# Designing a minibinder for a CENP-V/GFA domain-containing protein

Target, a CENP-V/GFA domain-containing protein from Micrococcales: MPTFIHTKPRARKAHTCCCCGRTIHPGEAYTRGVGLDRGAGAWTYRRCAHCAVAVGYVSGLTTAEEFEDRDLIETWEPDGIAENQVRRNVLQAQWRTPTGVLVPVPVLLHEDPAQPWRPTGIHIPLELL

Starting minibinder: MPYDLKIFIFRVKDDDNDGGQDEIILQLEIKDENGNEKEGFVILKKLKKEKAKKVDVIEELEFKVDSEEEIVEIAEKLVKKIIFQ

Predicted complex (target, then binder):
């Protein structure tokens, strides 16, 4: 059973997001993951800030344990407009508007007062552009 | 002995990390007499690649330990061995 360790560095060089494929530019905050498996050893991966939120949200909706990021998003069945926009950005738009502007990092919604720790949705706060 | 301590040693190779800086991660798994489990990590950053290459990618050590203080002592000795050898 692998273990995952996440840190949130700022990029010192260009990297590629393992989920959406966009360039993570120098100066951006991103998530660096380290996977540890007692049989296979250790490996690293990099998620842009946007995909880190999206993967975190979607992985919390499933008990499936061995999805790669993109496969997780591809098999996800989004509910409603906001979730469909997130899925489209991971798989196609790479978090950019048609004019090339990077959208704000998605935010999680916590609308269930009985379970305030559990997200109930995700959306891109486009009003912040 | 009230604790069972397992230490797994990993070498993390990342060619994109600061021009070849490698990491050694010690994953500590602690189980008490009642089967309660705790997990901890020690991360050694900024090792020269030459020293990091001398540590096995996957290594498991197991100890029967009397106290939490002994767990810290074991981890400290391993860290010193990795850094200074």
């Amino acid at each position: 059973m692998p273990t995952f360790i996440h840190t949130k560095p700022r990029a010192r060089k260009a990297h590629t997001c393992c989920c959406c494929g966009r360039t993570i530019h120098p100066g951006e905050a991103y998530t660096r993951g380290v996977g540890l498996d007692r049989g296979a050893g250790a490996w690293t991966y990099r998620r842009c800030a946007h995909c880190a939120v999206a993967v975190g949200y979607v992985s919390g909706l499933t008990t499936a344990e061995e999805f790669e990021d993109r496969d997780l998003i591809e098999t996800w069945e989004p509910d409603g407009i906001a979730e469909n926009q997130v899925r489209r950005n991971v798989l196609q738009a790479q978090w950019r508007t048609p004019t090339g502007v990077l959208v704000p990092v998605p935010v999680l919604l916590h609308e269930d007062p009985a379970q305030p720790w559990r997200p109930t949705g995700i959306h891109i706060p486009l009003e912040l552009l | 002995m009230p604790y069972d301590l397992k230490i797994f040693i990993f070498r993390v190779k990342d060619d994109d990390n600061d021009g070849g800086q490698d990491e050694i991660i010690l994953q500590l798994e602690i189980k008490d007499e009642n089967g309660n489990e705790k997990e901890g990590f020690v991360i050694l950053k900024k090792l020269k690649k030459e020293k990091a290459k001398k540590v096995d990618v996957i290594e498991e050590l197991e100890f029967k330990v009397d106290s939490e203080e002994e767990i810290v002592e074991i981890a400290e000795k391993l860290v010193k061995k990795i850094i200074f050898q």

All structures and effects on binding described here are computational predictions, not measurements.

## Step 1: D14→S + Q27→V + E39→S

Is this variant predicted to bind the target better than the starting design?

Result: No, it is a predicted regression. Binder loop residue D14 forms salt bridges with target R32 and R46, which neutral serine cannot replace. In the binder's strands, V27 gives up a hydrogen bond to target T3, and S39 loses a faint touch there. Lost polar pairings probably contribute, and the starting design stays.

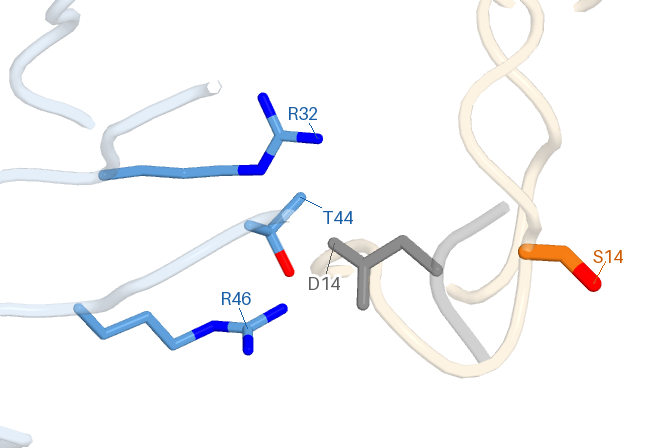
D14→S beside target R32, T44 and R46, with the old side chain gray, the new one orange and target residues blue. Throughout, dashed lines are the polar contacts of just the one model drawn; only those that persist from model to model count as bonds in the text.

## Step 2: F10→L + E29→Q + E39→Q + F41→E

Do these changes undermine the modelled binding of the best design so far?

Result: Yes, severely, and the binder cannot be placed with confidence. Two strand rings disappear: F10, which lies against target L36, D37, G41 and A42, and F41, which covers target T3, I5 and L36. E29 also loses the charge that pairs with target R38. Putting glutamate against a hydrophobic patch is plausibly costly.

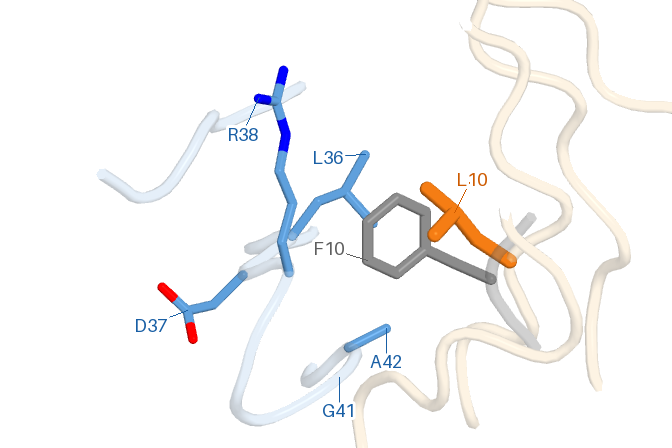
F10→L, overlaid on the earlier pose, near target L36, D37, G41 and A42.

## Step 3: F8→E + F10→Y + E23→D

What binding outcome is expected relative to the best design so far?

Result: Binding is likely much impaired, with no reliable placement. The binder's first strand loses the F8 ring resting on target R38 and gains a hydroxyl at position 10. On its second strand, aspartate may be too short to keep E23's salt bridge to target R32. These effects cannot be separated.

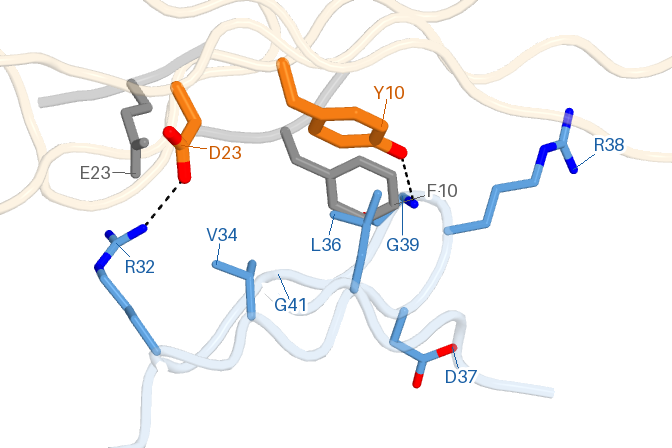
F10→Y and E23→D with target R32, L36 and D37.

## Step 4: F10→Y + D18→P + Q27→L + E29→V

Does this variant lose or gain predicted affinity?

Result: It gains predicted affinity and becomes the best design so far. Y10 keeps the ring against target L36, G41 and A42 and adds a hydrogen bond to the target's D37 backbone. L27 trades a hydrogen bond for packing on target T3 and L36, while V29 rests against target R38 in place of a salt bridge.

In the binder's loop, P18 lets go of target R12, but D16 now engages it. Any of these changes could contribute, though Y10's presence here suggests it was not the sole problem in step 3.

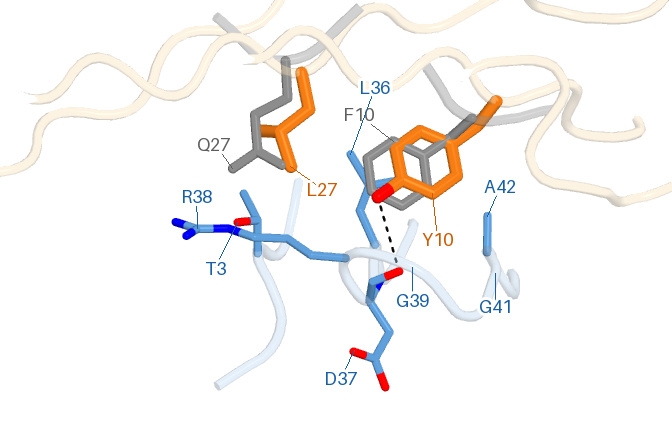
F10→Y and Q27→L with target T3, L36 and D37.

## Step 5: Y10→V + P18→D + V29→W

Does this variant represent an improvement in modelled binding?

Result: No, it is a large predicted regression, without a dependable bound structure. Valine lacks both Y10's broad ring and its hydroxyl, tryptophan may crowd the spot beside target R38, and D18 restores the starting loop residue. The changes are dropped.

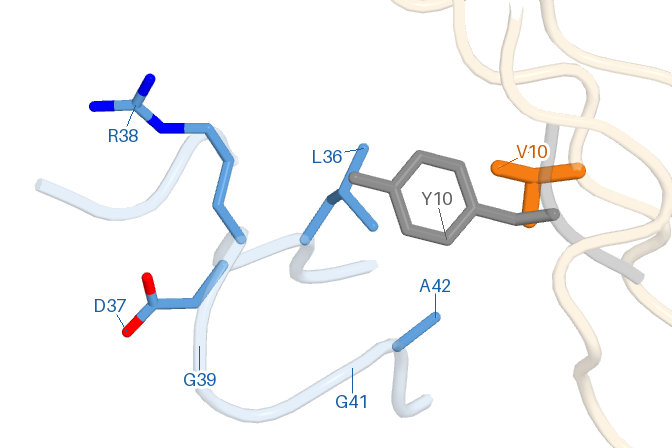
Y10→V near target L36, D37, G41 and A42.

## Step 6: Y10→L + D16→H

Is Y10→L + D16→H expected to undermine the best design so far?

Result: Yes, badly, leaving the binder's position uncertain. Besides removing the tyrosine, it replaces binder D16, which hydrogen-bonds to target H15 and Y30 and to the target backbone at R12 and K13. A bulkier, mostly neutral histidine probably cannot reproduce that carboxylate's network.

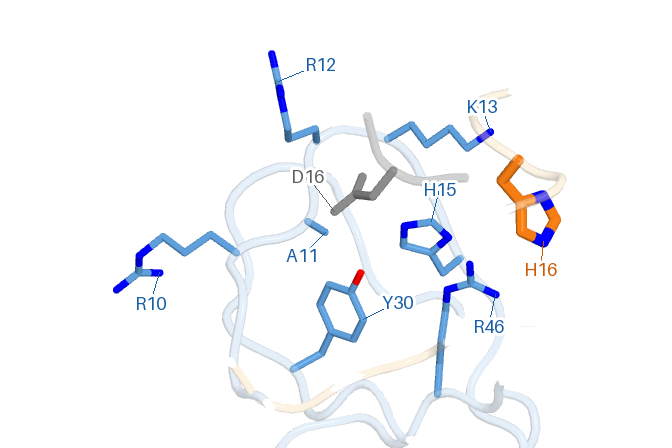
D16→H, overlaid on the earlier pose, among target R12, K13, H15 and Y30.

## Step 7: N17→S + V55→G + V57→L

How is binding expected to compare with the best design so far?

Result: It is likely improved, and all three changes carry forward. Both binder valines only graze the target. Now G55, in a loop, makes a backbone-to-backbone hydrogen bond with target A42, and L57, on the fourth strand, reaches target G39 and A40. Glycine's flexibility may let the backbones meet. S17, like the asparagine before it, just brushes target R12.

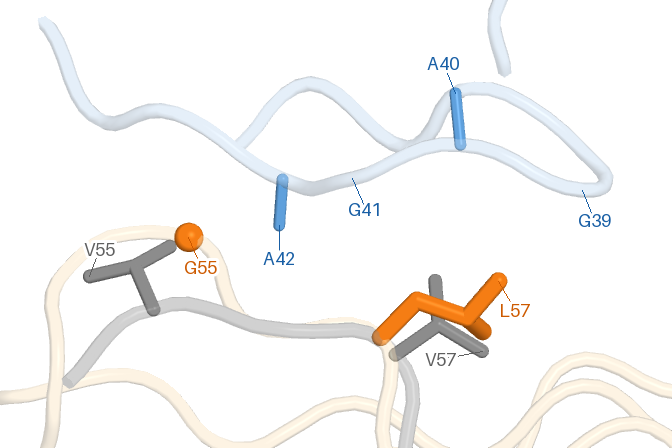
V55→G and V57→L along target G39, A40, G41 and A42.

## Step 8: V12→Q + K54→L + L57→K

Could you tell me whether this variant loses or gains predicted affinity?

Result: It loses predicted affinity. On the first strand, Q12 replaces valine's light contacts with a hydrogen bond to target T44, but K57 abandons leucine's packing on target G39 and A40. Binder K45 also comes near target R32, a potentially repulsive pairing. Position 54 has no lasting contact either way.

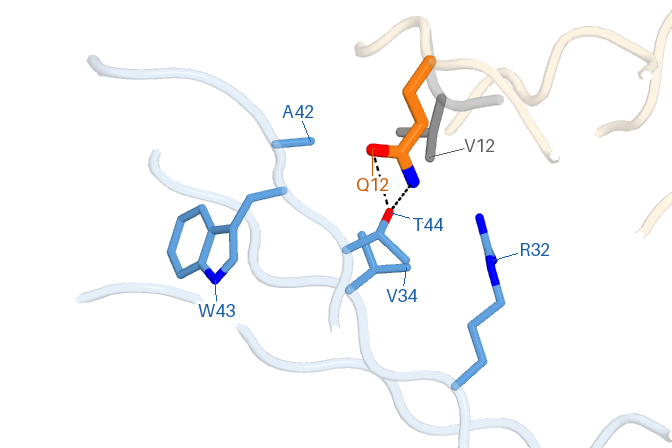
V12→Q near target R32, V34 and T44.

## Step 9: F8→L + E60→D

Is F8→L + E60→D a predicted improvement in binding?

Result: No, it is a predicted regression. Binder F8 covers target R38 and G39, whereas leucine reaches only R38. The shorter D60 loses a faint touch on target G39, and binder L57 slips off target G39 and A40. Thinner coverage of this target turn may explain the loss.

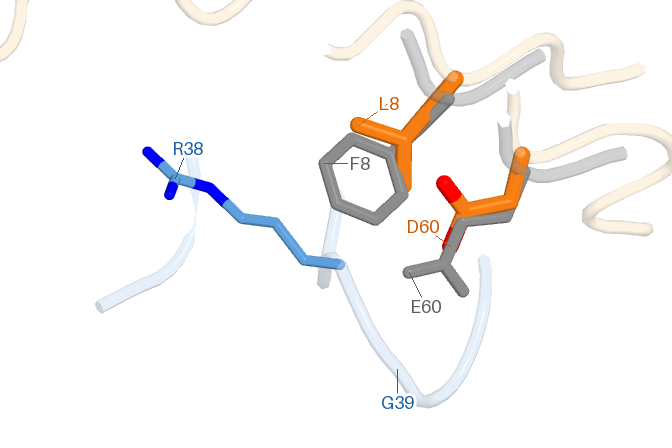
F8→L and E60→D beside target R38 and G39.

## Step 10: Y10→Q + V12→S + S17→E + L27→T

Do these changes undermine predicted binding?

Result: Yes, heavily, and no convincing complex emerges. Three strand positions turn more polar, including Y10 and L27, which both pack against target L36. Stripping that hydrophobic cover is a likely cause, though the new loop charge near target R12 may also matter.

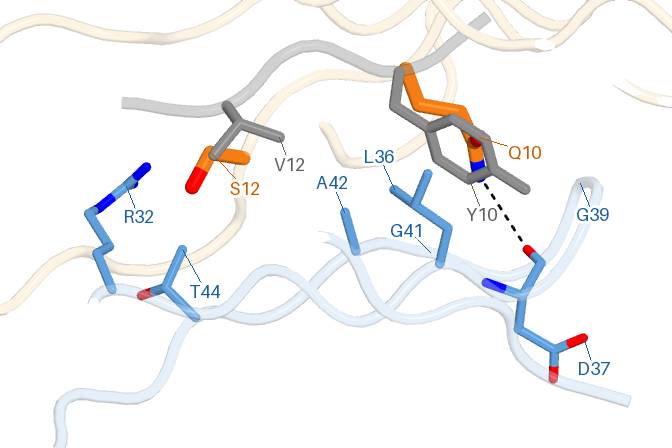
Y10→Q and V12→S near target R32, L36, D37 and T44.

## Step 11: F8→Y + Y10→W + D14→N + E37→G

What is the expected effect on binding?

Result: It is likely much impaired. W10 occupies tyrosine's patch but lacks its hydrogen bond to target D37. N14 and Y8 only skim target R32 and R38, respectively. G37, on the third strand, removes a salt bridge to target R38, and the one binder E60 gains there does not appear to compensate.

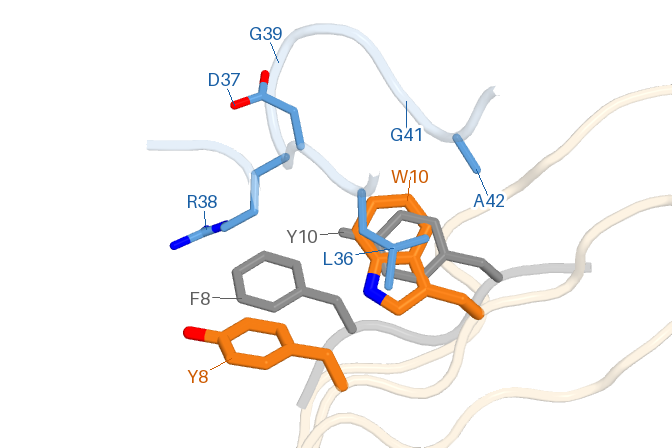
Y10→W and F8→Y with target L36, D37, R38 and G39.

## Step 12: F8→W + I43→L

Does F8→W + I43→L lose or gain predicted affinity?

Result: Neither gain nor loss is predicted, so the best design so far stays. W8 covers target R38 and G39 just as phenylalanine does, suggesting room for a larger ring. L43, on the third strand, sits more fully against target I5 without evident benefit.

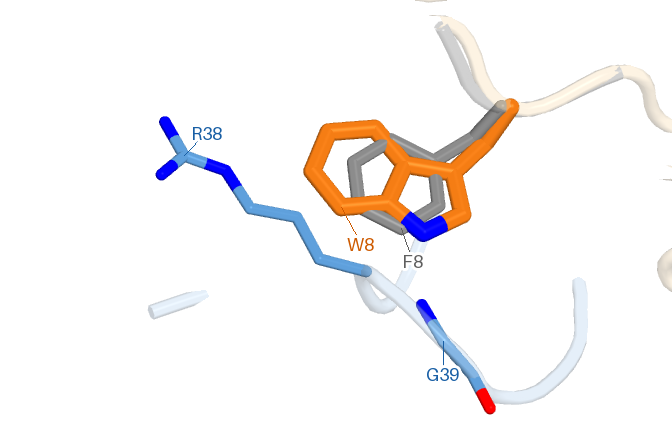
F8→W beside target R38 and G39.

## Step 13: Y10→F + E37→Q + E60→S

Does this variant improve modelled binding?

Result: No, it is a large predicted regression. F10 keeps the ring packing but loses the hydrogen bond to target D37. Neutral Q37 gives up the salt bridge to target R38, and S60 no longer reaches target G39. As in step 11, the same two polar links vanish together, suggesting that at least one matters.

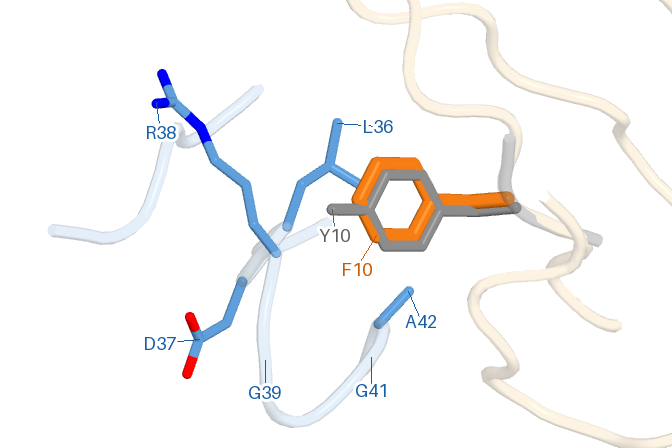
Y10→F near target L36, D37, G41 and A42.

## Step 14: Y10→W + L27→Q + G55→V

Are these changes expected to undermine the best design so far?

Result: Yes, greatly. W10 spreads as far as target R38 but again lacks the bond to target D37. Q27 swaps leucine's packing for a hydrogen bond to target T3, and V55 loses the backbone bond to target A42. Binder E37's salt bridge also goes. A bigger ring does not seem to offset these losses.

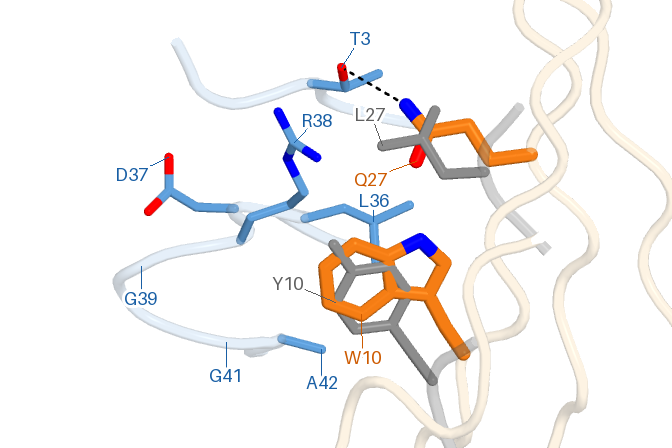
Y10→W and L27→Q with target T3, L36, D37 and R38.

## Step 15: F8→Y + R11→H

What binding outcome is expected from F8→Y + R11→H?

Result: Binding is likely improved, and both first-strand changes carry forward. Y8 lies on target R38 and G39 as F8 did, and position 11 makes no sustained contact before or after, so the contacts do not explain the gain. Removing an arginine might ease repulsion from this positively charged target surface.

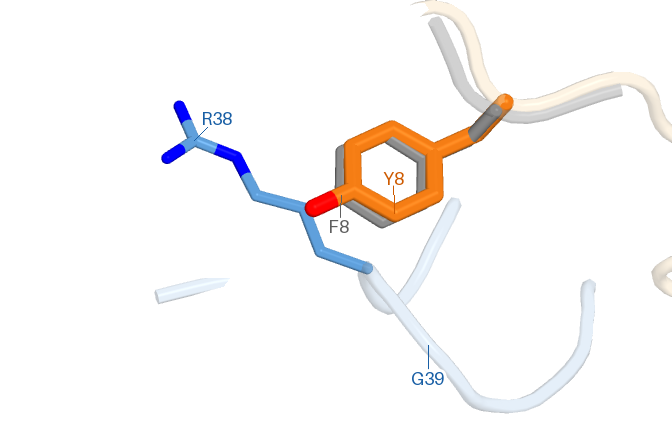
F8→Y beside target R38 and G39.

## Step 16: F41→Y + K80→E + F84→N

Could you say whether predicted affinity rises or falls?

Result: It falls. Y41 keeps phenylalanine's contact with target I5, and helix positions 80 and 84 stay clear of the target. Binder D15 loses its salt bridge to target K13, and binder D16 its packing on target Y30. Any effect of the changes on that loop is presumably indirect.

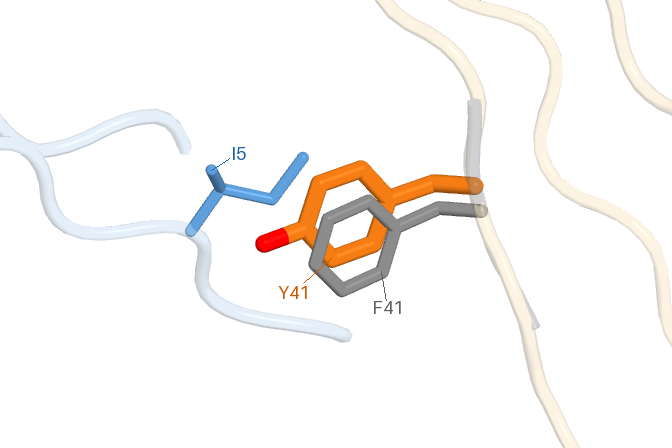
F41→Y beside target I5.

## Step 17: K13→Y + D15→M + P18→E + K54→M

Do these loop changes represent a predicted improvement?

Result: No, a predicted regression. Uncharged M15 forfeits aspartate's salt bridges to target K13 and R46, and Y13 loses a backbone hydrogen bond to target R32. E18 now packs on target R12 and M54 on target T44, apparently too little to replace those polar links.

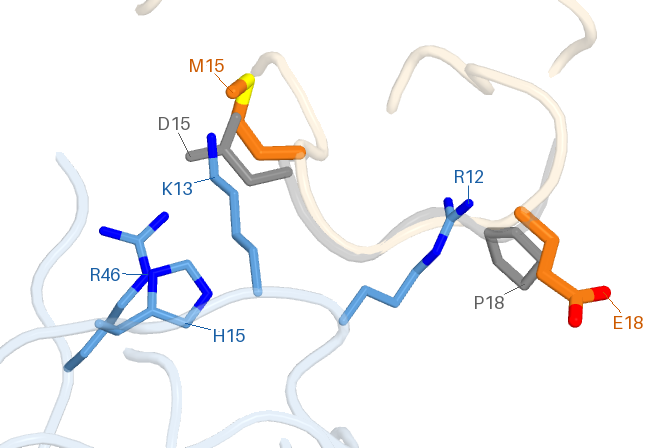
P18→E and D15→M near target R12, K13 and R46.

## Step 18: D4→L + E59→K

Does D4→L + E59→K undermine modelled binding?

Result: Yes, it does. Neither strand position holds the target before or after, yet binder D15 loses its salt bridge to target K13. The changes make the binder less negative, which may weaken attraction to the target's arginines and lysines.

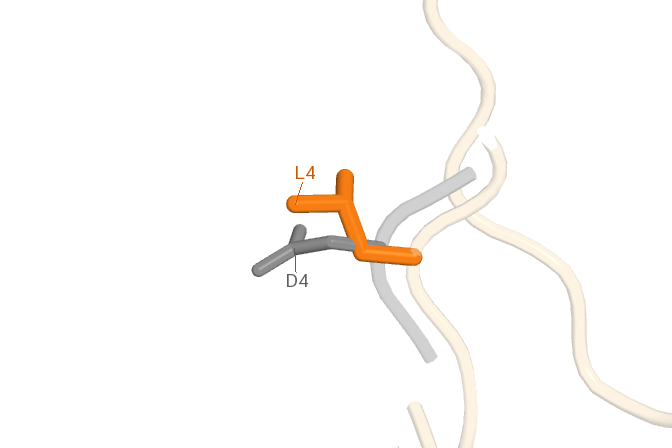
D4→L, with no target residue close enough to draw.

## Step 19: M1→G + F41→Y + D56→V

How is this variant expected to bind relative to the best design so far?

Result: Binding is likely impaired, and the contacts do not show why. Y41 still rests on target I5, while positions 1 and 56 make no lasting contact. F41→Y also accompanies the decline in step 16, but is never tried alone.

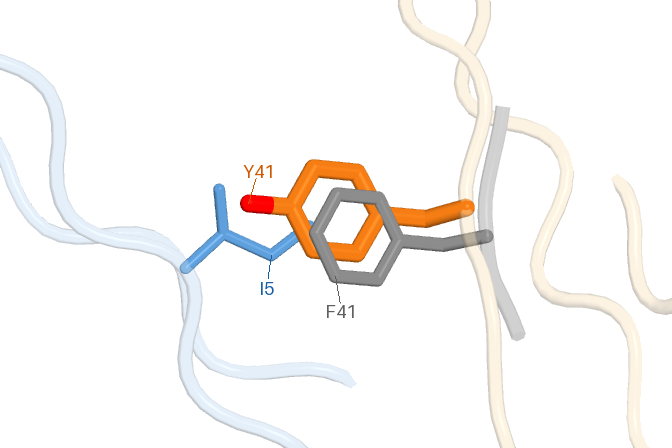
F41→Y next to target I5.

## The final design

The best design overall comes from step 15 and carries F8→Y + F10→Y + R11→H + N17→S + D18→P + Q27→L + E29→V + V55→G + V57→L. It is predicted to bind far better than the start, with a confidently modelled interface.

Final sequence: MPYDLKIYIYHVKDDDSPGGQDEIILLLVIKDENGNEKEGFVILKKLKKEKAKKGDLIEELEFKVDSEEEIVEIAEKLVKKIIFQ

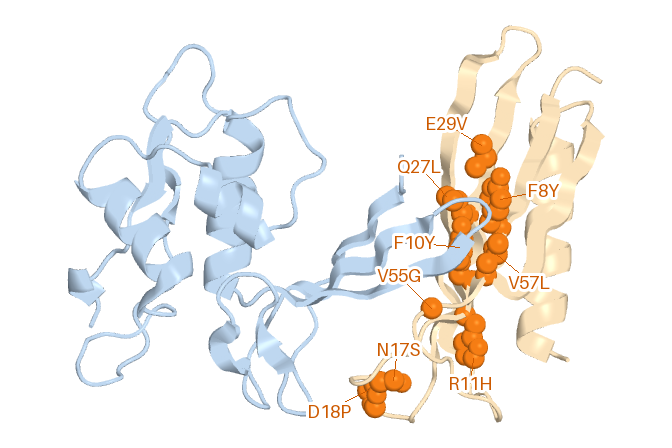
The final complex, with the target pale blue, the binder pale orange and side chains that differ from the start as orange spheres.

## What does this target want from a binder?

Every step combines changes, so individual preferences are inferences. The predictions favor tyrosine at binder position 10, covering target L36, G41 and A42 while hydrogen-bonding to the D37 backbone. They favor an aromatic ring at position 8 over target R38 and G39, and hydrophobic binder residues I25, L27 and F41 across target T3, I5 and L36. Binder G55 and L57 suit the target stretch from G39 to A42, supplying a backbone bond and packing.

Around this core, the predictions favor acidic side chains: binder D14 and E23 for target R32, D15 for target K13 and R46, and E37 and E39 for target R38. Binder D16 adds hydrogen bonds to target R12, H15 and Y30. Not every salt bridge is needed, since E29 gives way to valine in an improved design.

The predictions argue against replacing Y10, even with another ring, and against making the hydrophobic contacts polar, neutralizing the loop aspartates or adding positive charge.